Side-chain swaps in a nanobody against a Marinomonas cold-shock protein

The surface this nanobody covers is a patch of exposed aromatic side chains on the target's β-strands, bordered by loops and a short helix that carry lysines. The target is a cold-shock DNA-binding domain protein from Marinomonas, and the binder is a 119-residue VHH that meets it with all three binding loops, CDR1 to CDR3.

Target sequence: MQRLTGNVKWFNDAKGIGFIKREADTDVFVHYKSISCTGHKTLKKGQSVSFVLTKTDFGLQAMDVQVENSVTQPAHKDINEQAVGH

Starting nanobody sequence: QVQLQESGGGLVQAGGSLRLSCAASGFIYKFDLMGWYRQAPGKEREFVAWILLSGYADYADSVKGRFTISRDNAKNTVYLQMNSLKPEDTAVYYCARTIIIPHGNYDYWGQGTQVTVSS

Backbone model:
Amino acid sequence: MQRLTGNVKWFNDAKGIGFIKREADTDVFVHYKSISCTGHKTLKKGQSVSFVLTKTDFGLQAMDVQVENSVTQPAHKDINEQAVGH
Amino acid sequence: QVQLQESGGGLVQAGGSLRLSCAASGFIYKFDLMGWYRQAPGKEREFVAWILLSGYADYADSVKGRFTISRDNAKNTVYLQMNSLKPEDTAVYYCARTIIIPHGNYDYWGQGTQVTVSS
């Protein structure tokens, strides 16, 4: 099982295509149908993601892509999660 | 550059079939997205179908079940099999290719082929 992490390098929402960058490793192609989320399947530059790495004849592709933002995204959790300092 | 050559358009009666072809000249890129858009007179161009080199395809809801996109990677050619054609399918059909590389994506368009479906 090659479940890895990375950050969205860019994503074209109109075509549902993009790339995920990994630290010191090859960038990985992503298609919107491989995104595991409710509603509109899209990504934004900079989002942390996890995925299953798949090697195809055409290069590396990310499958089962999940946005990893529930605890690491400071903008929408920094008030409650980090302010619970008592 | 990249050039796209469409063929297969024409006049057909409602309920009939047509097969469009689009040959892309030049190099096959690792993540190459090819497909079709269409534009009827007085309307905006709309998505019809796309296919990746892997064979993974996507369709507009209006053509699902009637149109099938396929590709022959050895010939760098995509096909659109259009079955159960309706007058509403009348449009200029444009082949489109998006070359996808790690730092971005780049669009290329054919000149279009007319499809006319008579009732």

Residues are numbered sequentially along each chain, with no antibody scheme. Every structure and binding effect described here is predicted by computation rather than measured. Each variant is made from, and compared with, the working design, meaning the best one so far.

1. Real talk: is G104L bad news for binding? Prediction: Yes, binding suffers. Gly104, in the binder's CDR3, only grazes target Trp10, and with leucine there the complex cannot be modelled reliably. So faint a contact does not explain the loss. The loop may need glycine's small size or its freedom to adopt unusual backbone angles. The start remains the working design.

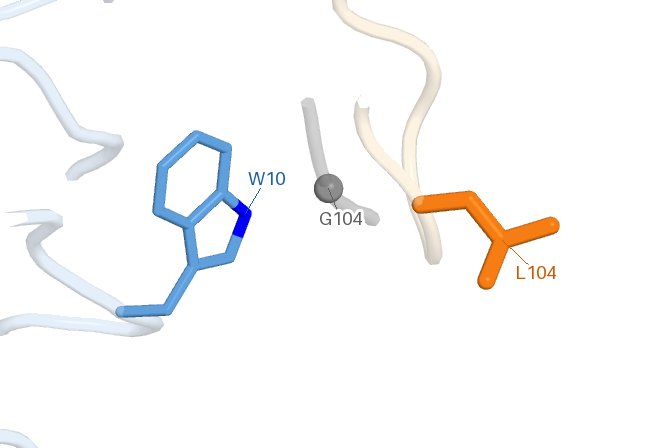
G104L beside target Trp10, with the old residue in gray, the new side chain in orange and the target in blue. These views use one predicted model apiece and draw its polar contacts as dashes; the text follows the consensus of the predictions, so the two can differ.

2. Which bin does I101W/G104M belong in: stronger binder, weaker binder or no change? Prediction: Weaker binder. In CDR3, Ile101 lightly brushes target Trp10 and Phe19, while Gly104 skims Trp10. Enlarging both leaves the nanobody with no dependable placement. The extra bulk may crowd the loop, though the two swaps cannot be judged separately here. Neither is kept.

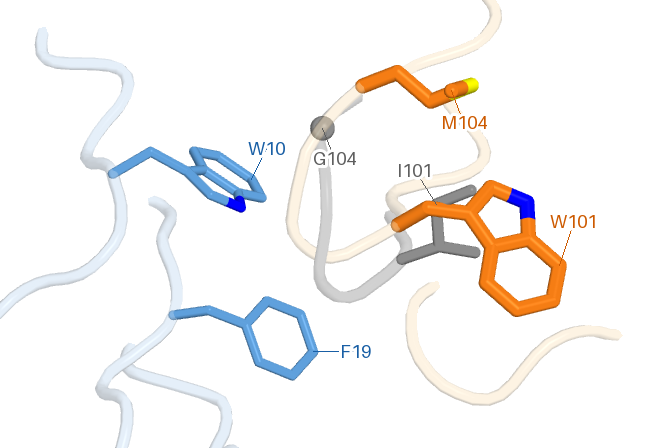
I101W/G104M laid onto the working design's pose, near target Trp10 and Phe19.

3. Is binding preserved, improved or reduced following F31V/Y56F? Prediction: Greatly reduced. Phe31 in CDR1 rests against target Phe19, Phe29, Phe58 and Gly59, and Tyr56 in CDR2 lies against target His31 and Lys33. The variant has no trustworthy bound structure. Short, branched valine may fail to reach the target's rings, but the loss of the tyrosine hydroxyl could also matter. Both swaps are dropped.

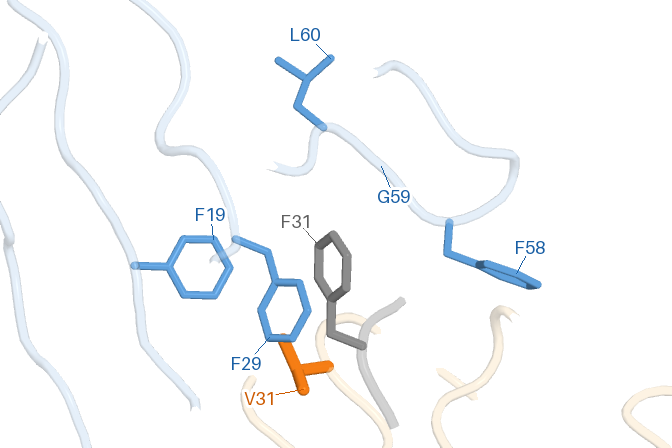
F31V laid onto the working design's pose, among target Phe19, Phe29, Phe58, Gly59 and Leu60.

4. Does L33I/Y56V improve binding to the target? Prediction: No, it makes binding worse. Beforehand, Leu33 in CDR1 leans on target Lys15, and binder Tyr56 on target His31 and Lys33. Afterward, the contacts are too uncertain to read. Both replacements branch close to the backbone, which might alter the shape of their loops, but either could be responsible. The working design is unchanged.

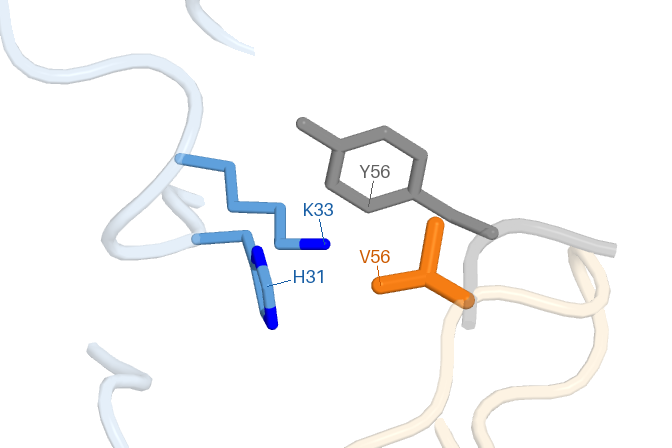
Y56V beside target His31 and Lys33.

5. Is binding impaired by D58F/P102K? Prediction: Yes, severely. Asp58 in CDR2 sits against target Tyr32 and hydrogen-bonds to it. Pro102 in CDR3 makes backbone hydrogen bonds to target Lys9 and Trp10 while nestling against Phe19 and Asp27. No convincing complex emerges for the variant, and it is set aside. Phenylalanine cannot supply aspartate's hydrogen bond and lysine lacks proline's rigidity, so either swap could plausibly loosen an anchor.

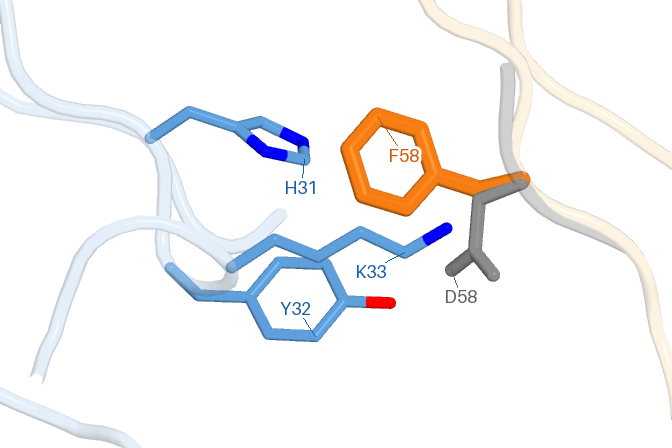
D58F laid onto the working design's pose, with target His31, Tyr32 and Lys33.

6. Does the F31M/L53Y variant show enhanced affinity over the working design? Prediction: No, sharply diminished. Binder Phe31 meets the target's cluster of phenylalanines, and Leu53 in CDR2 shares one of them, Phe58. With flexible methionine and bulkier tyrosine in their places, the binding arrangement is unresolved. The fit around target Phe58 may be disturbed, though which swap matters more is unknown. Neither goes forward.

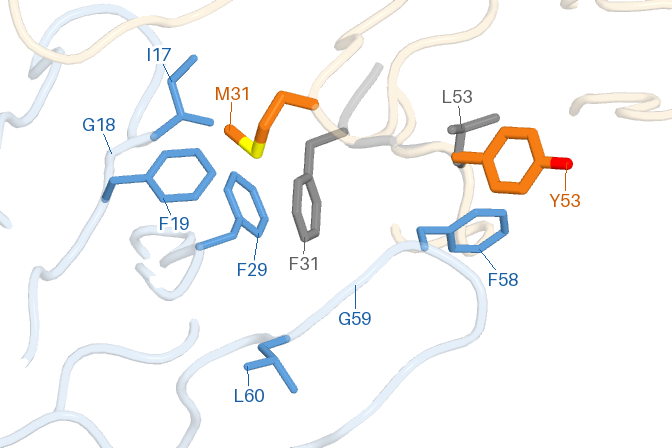
F31M/L53Y laid onto the working design's pose, with target residues including Phe19, Phe29 and Phe58.

7. Frankly, is N105L bad news for binding? Prediction: Yes, binding suffers. Asn105 in CDR3 lies against target Trp10 and Ile17 and hydrogen-bonds to target Asn12. Leucine is similar in size but has no polar group, and the variant cannot be placed with confidence. This suggests that the amide's hydrogen bond matters even among greasy neighbours. Asn105 stays.

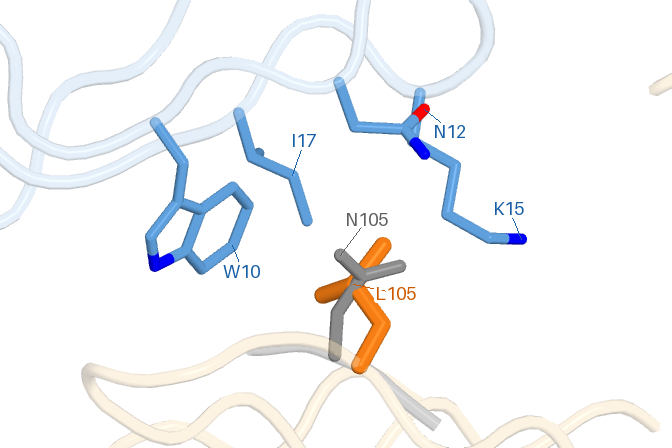
N105L with target Trp10, Asn12, Lys15 and Ile17.

8. How does H103E sort: stronger binder, weaker binder or no change? Prediction: Stronger binder. His103 in CDR3 makes only glancing contact with target Lys9 and Trp10, and glutamate keeps just the light touch on Trp10. The contacts therefore do not explain the gain. A negative charge may suit the neighbourhood of target Lys9, although no salt bridge appears. H103E enters the working design.

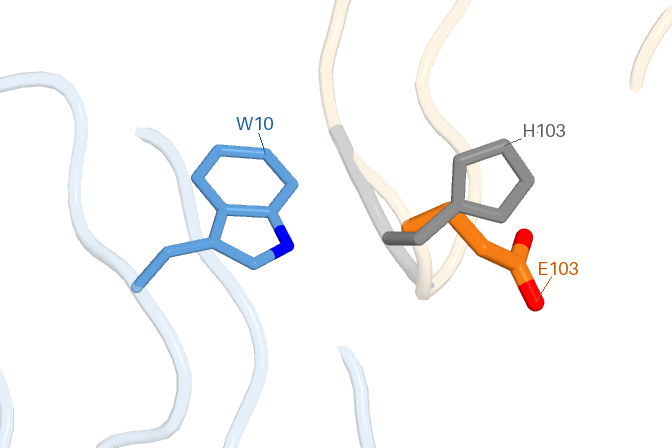
H103E beside target Trp10.

9. Is binding preserved, improved or reduced following T98I? Prediction: Reduced by a wide margin. Thr98 in CDR3 presses against target Lys15, which also touches binder Leu33 and Trp50 and forms a salt bridge with binder Asp107. Isoleucine gives no reliable model of the complex. It removes a hydroxyl and adds hydrocarbon, probably a poor exchange beside a closely surrounded charge. Threonine is retained.

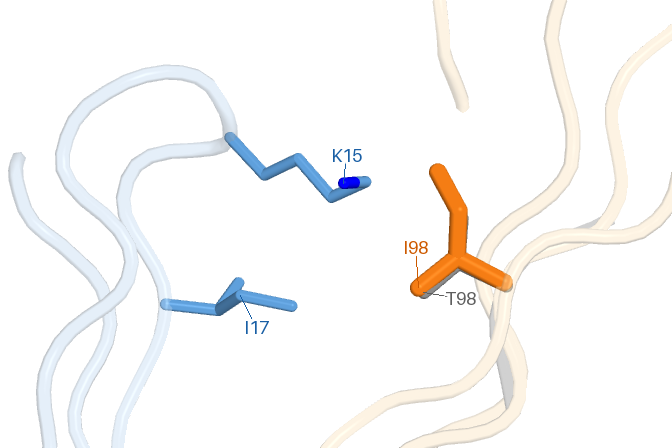
T98I beside target Lys15 and Ile17.

10. Does L52I/G104A improve binding to the target? Prediction: No, it makes binding much worse. Leu52 in CDR2 rests on target Phe29 and His31, and binder Gly104 sits at the edge of target Trp10. The swaps merely move a branch and add a methyl group, yet the nanobody's position becomes uncertain. At least one site seems sensitive to exact shape, and the pair is discarded.

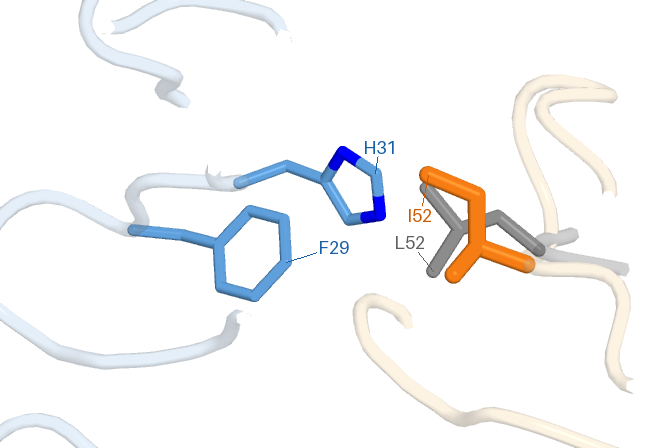
L52I beside target Phe29 and His31.

11. Is binding impaired by Y56K/D58V? Prediction: Yes, heavily. Binder Tyr56 and Asp58 together cover target His31, Tyr32 and Lys33, and no dependable contacts can be assigned to their replacements. The pair adds a positive charge and removes a negative one near target Lys33, while giving up the side chain that hydrogen-bonds to Tyr32. Repulsion or that lost bond could account for the result. Neither swap is kept.

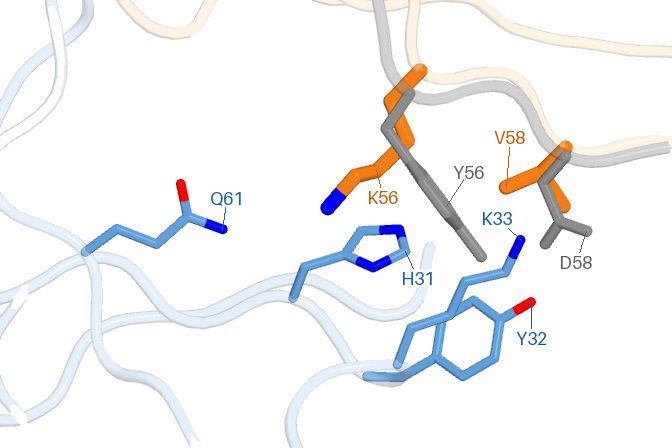
Y56K/D58V with target His31, Tyr32, Lys33 and Gln61.

12. Does the F31Y variant show enhanced affinity over the working design? Prediction: No, comparable. Tyrosine keeps the binder's ring against target Phe19 and Phe29, loses the packing with Phe58 and Gly59, and gains a hydrogen bond to the backbone of target Leu60. The trade appears to be even, so a new hydrogen bond need not bring a net gain. The working design stays as it is.

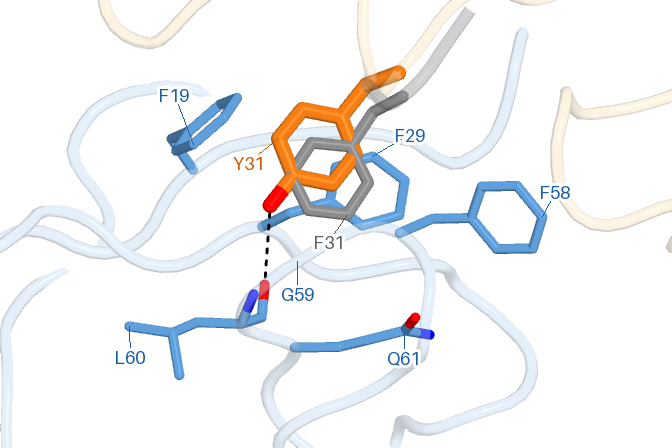
F31Y with target residues including Phe19, Phe29, Phe58 and Leu60.

13. Real talk: is K30Y/T98Y bad news for binding? Prediction: Yes, binding suffers badly. Lys30 in CDR1 lies along target Phe58, and binder Thr98 against target Lys15. With two tyrosines, no credible bound arrangement is found, and both are dropped. Crowding around Lys15 would agree with the T98I result, but a contribution from K30Y cannot be excluded.

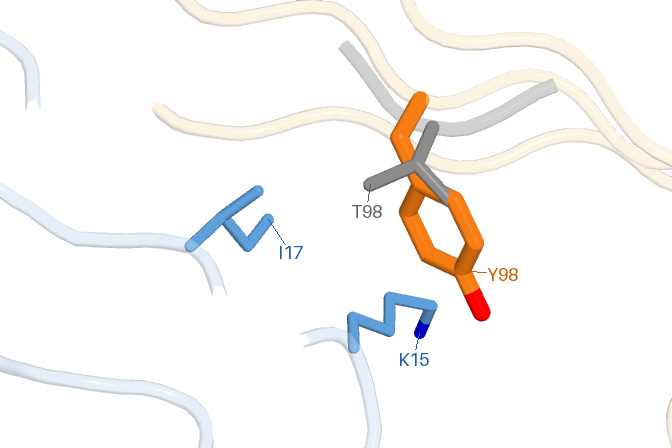
T98Y laid onto the working design's pose, beside target Lys15 and Ile17.

14. Which bin takes G104E: stronger binder, weaker binder or no change? Prediction: Much weaker binder. Glycine's faint contact with target Trp10 gives way to a complex too uncertain to interpret. Glutamate is favored one position earlier in CDR3, so negative charge is evidently not useful everywhere on this loop. With both leucine and glutamate losing at 104, space or backbone shape is the likelier constraint. Glycine stays.

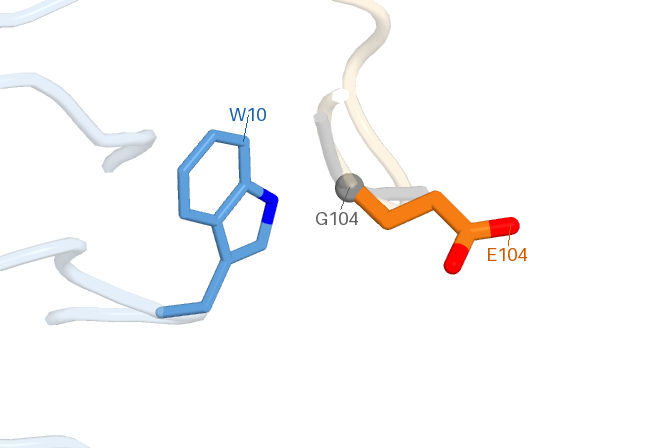
G104E beside target Trp10.

15. Is binding preserved, improved or reduced following K30S/F31L? Prediction: Improved. In CDR1, Ser30 only brushes target Phe58, where lysine lay against it. Leu31 holds on to target Phe19 and Phe29 but gives up Phe58 and Gly59. An aliphatic side chain can apparently serve those two rings, yet the thinner contacts do not explain the gain, and neither swap can be credited alone. Both join H103E in the working design.

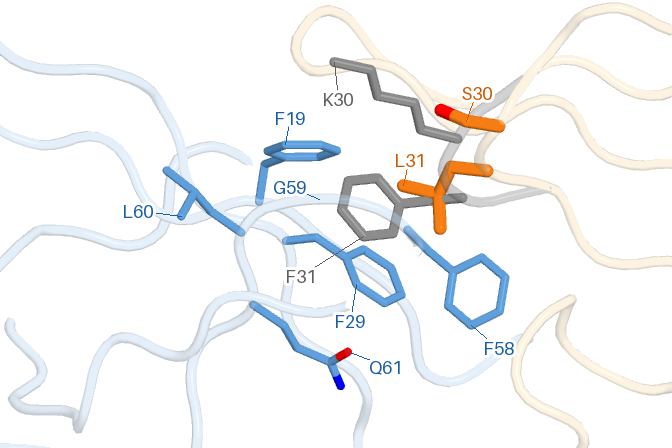
K30S/F31L with target residues including Phe19, Phe29, Phe58 and Gly59.

16. Does S30F/G104M improve binding to the target? Prediction: No, it makes binding far worse. Binder Ser30 and Gly104 are small residues that just reach target Phe58 and Trp10, respectively. Making both large leaves the docking in doubt. The loss fits the other replacements of Gly104, so it says little about phenylalanine at position 30 by itself. Neither swap is adopted.

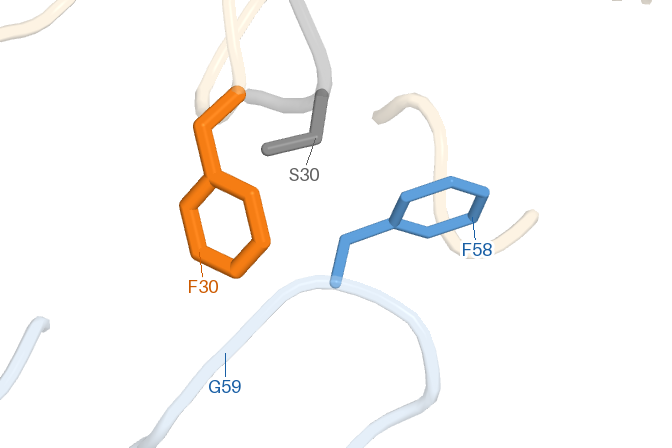
S30F beside target Phe58 and Gly59.

17. Is binding impaired by L53R/Y56D? Prediction: Not at all; it is enhanced. In CDR2, Arg53 lies against target Phe58 as leucine did, while Asp56 only skims target His31 and Lys33, where tyrosine made fuller contact. Target Lys33 now gains a backbone hydrogen bond from binder Ala57 and a salt bridge with binder Asp58. The smaller, acidic residue may let that lysine settle against the loop, and arginine can pair well with an aromatic ring, but the effects are not separated. Both swaps go forward.

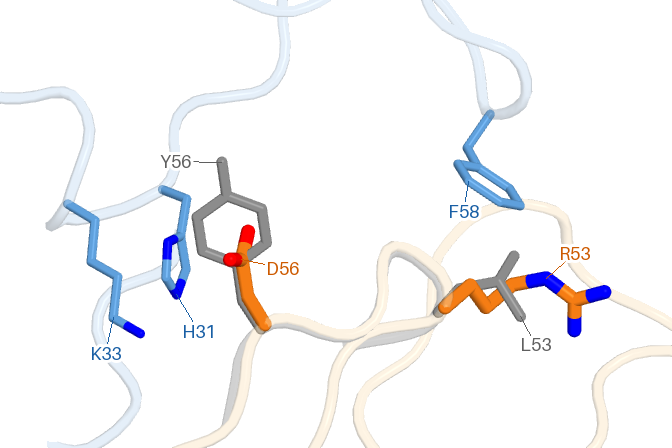
L53R/Y56D with target His31, Lys33 and Phe58.

18. Does the I100V variant show enhanced affinity over the working design? Prediction: No, diminished. Ile100 in CDR3 sits among target Trp10, Ile17, Phe19 and Phe29. Valine touches the same residues but, being one carbon smaller, probably fills the space less snugly. The salt bridge between binder Asp58 and target Lys33 also disappears, hinting at a shift farther along the interface. Isoleucine is retained.

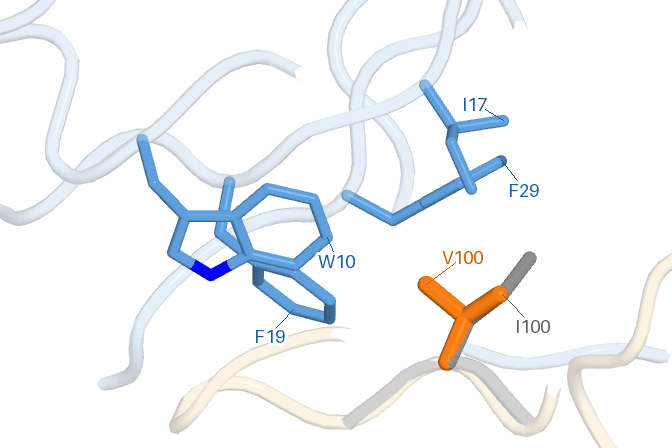
I100V among target Trp10, Ile17, Phe19 and Phe29.

The best design overall carries K30S/F31L/L53R/Y56D/H103E. It is predicted to bind far better than the start, and its interface is modelled with confidence.

Final nanobody sequence: QVQLQESGGGLVQAGGSLRLSCAASGFIYSLDLMGWYRQAPGKEREFVAWILRSGDADYADSVKGRFTISRDNAKNTVYLQMNSLKPEDTAVYYCARTIIIPEGNYDYWGQGTQVTVSS

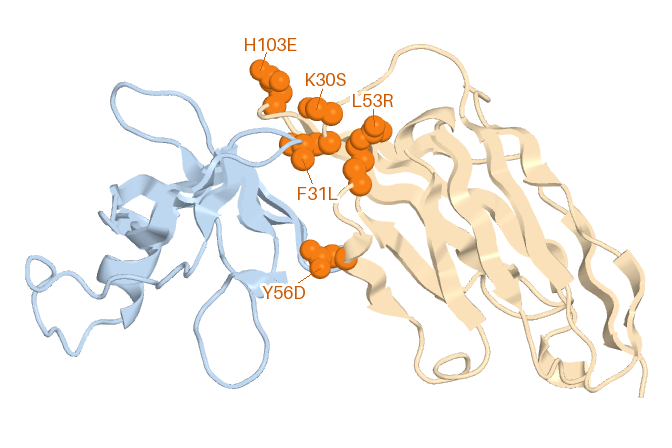
The whole final complex, with the target in pale blue, the binder in pale orange and the side chains that differ from the start as orange spheres.

What does this target want from a binder? At the centre, the predictions favor close hydrophobic cover for target Trp10, Ile17, Phe19 and Phe29. Binder Ile100 reaches them all and does better than valine, Pro102 adds packing and backbone hydrogen bonds, and Asn105 supplies a polar link to target Asn12. Binder position 31 can meet the rings with phenylalanine, tyrosine or leucine, and the best design pairs leucine with Ser30.

Around the rim, the predictions favor polar and acidic partners for the target's lysines. In the final model, target Lys15 takes a hydrogen bond from binder Thr98 and a salt bridge from Asp107, flanked by Leu33 and Trp50. Binder Asp58 engages target Tyr32 and Lys33, Leu52 covers target His31, and Arg53 and Ser54 cover target Phe58. The binder's Arg53 and Asp56 are supported as a pair, and Glu103 on its own.

The predictions argue against replacing binder Gly104, putting a larger, greasier residue at 98, trading the amide at 105 for hydrocarbon, or shortening Ile100. Variants that alter binder Leu33, Leu52, Asp58, Ile101 or Pro102, or put valine or methionine at 31, also fare worse, but each carries a second swap, so those cautions are less certain.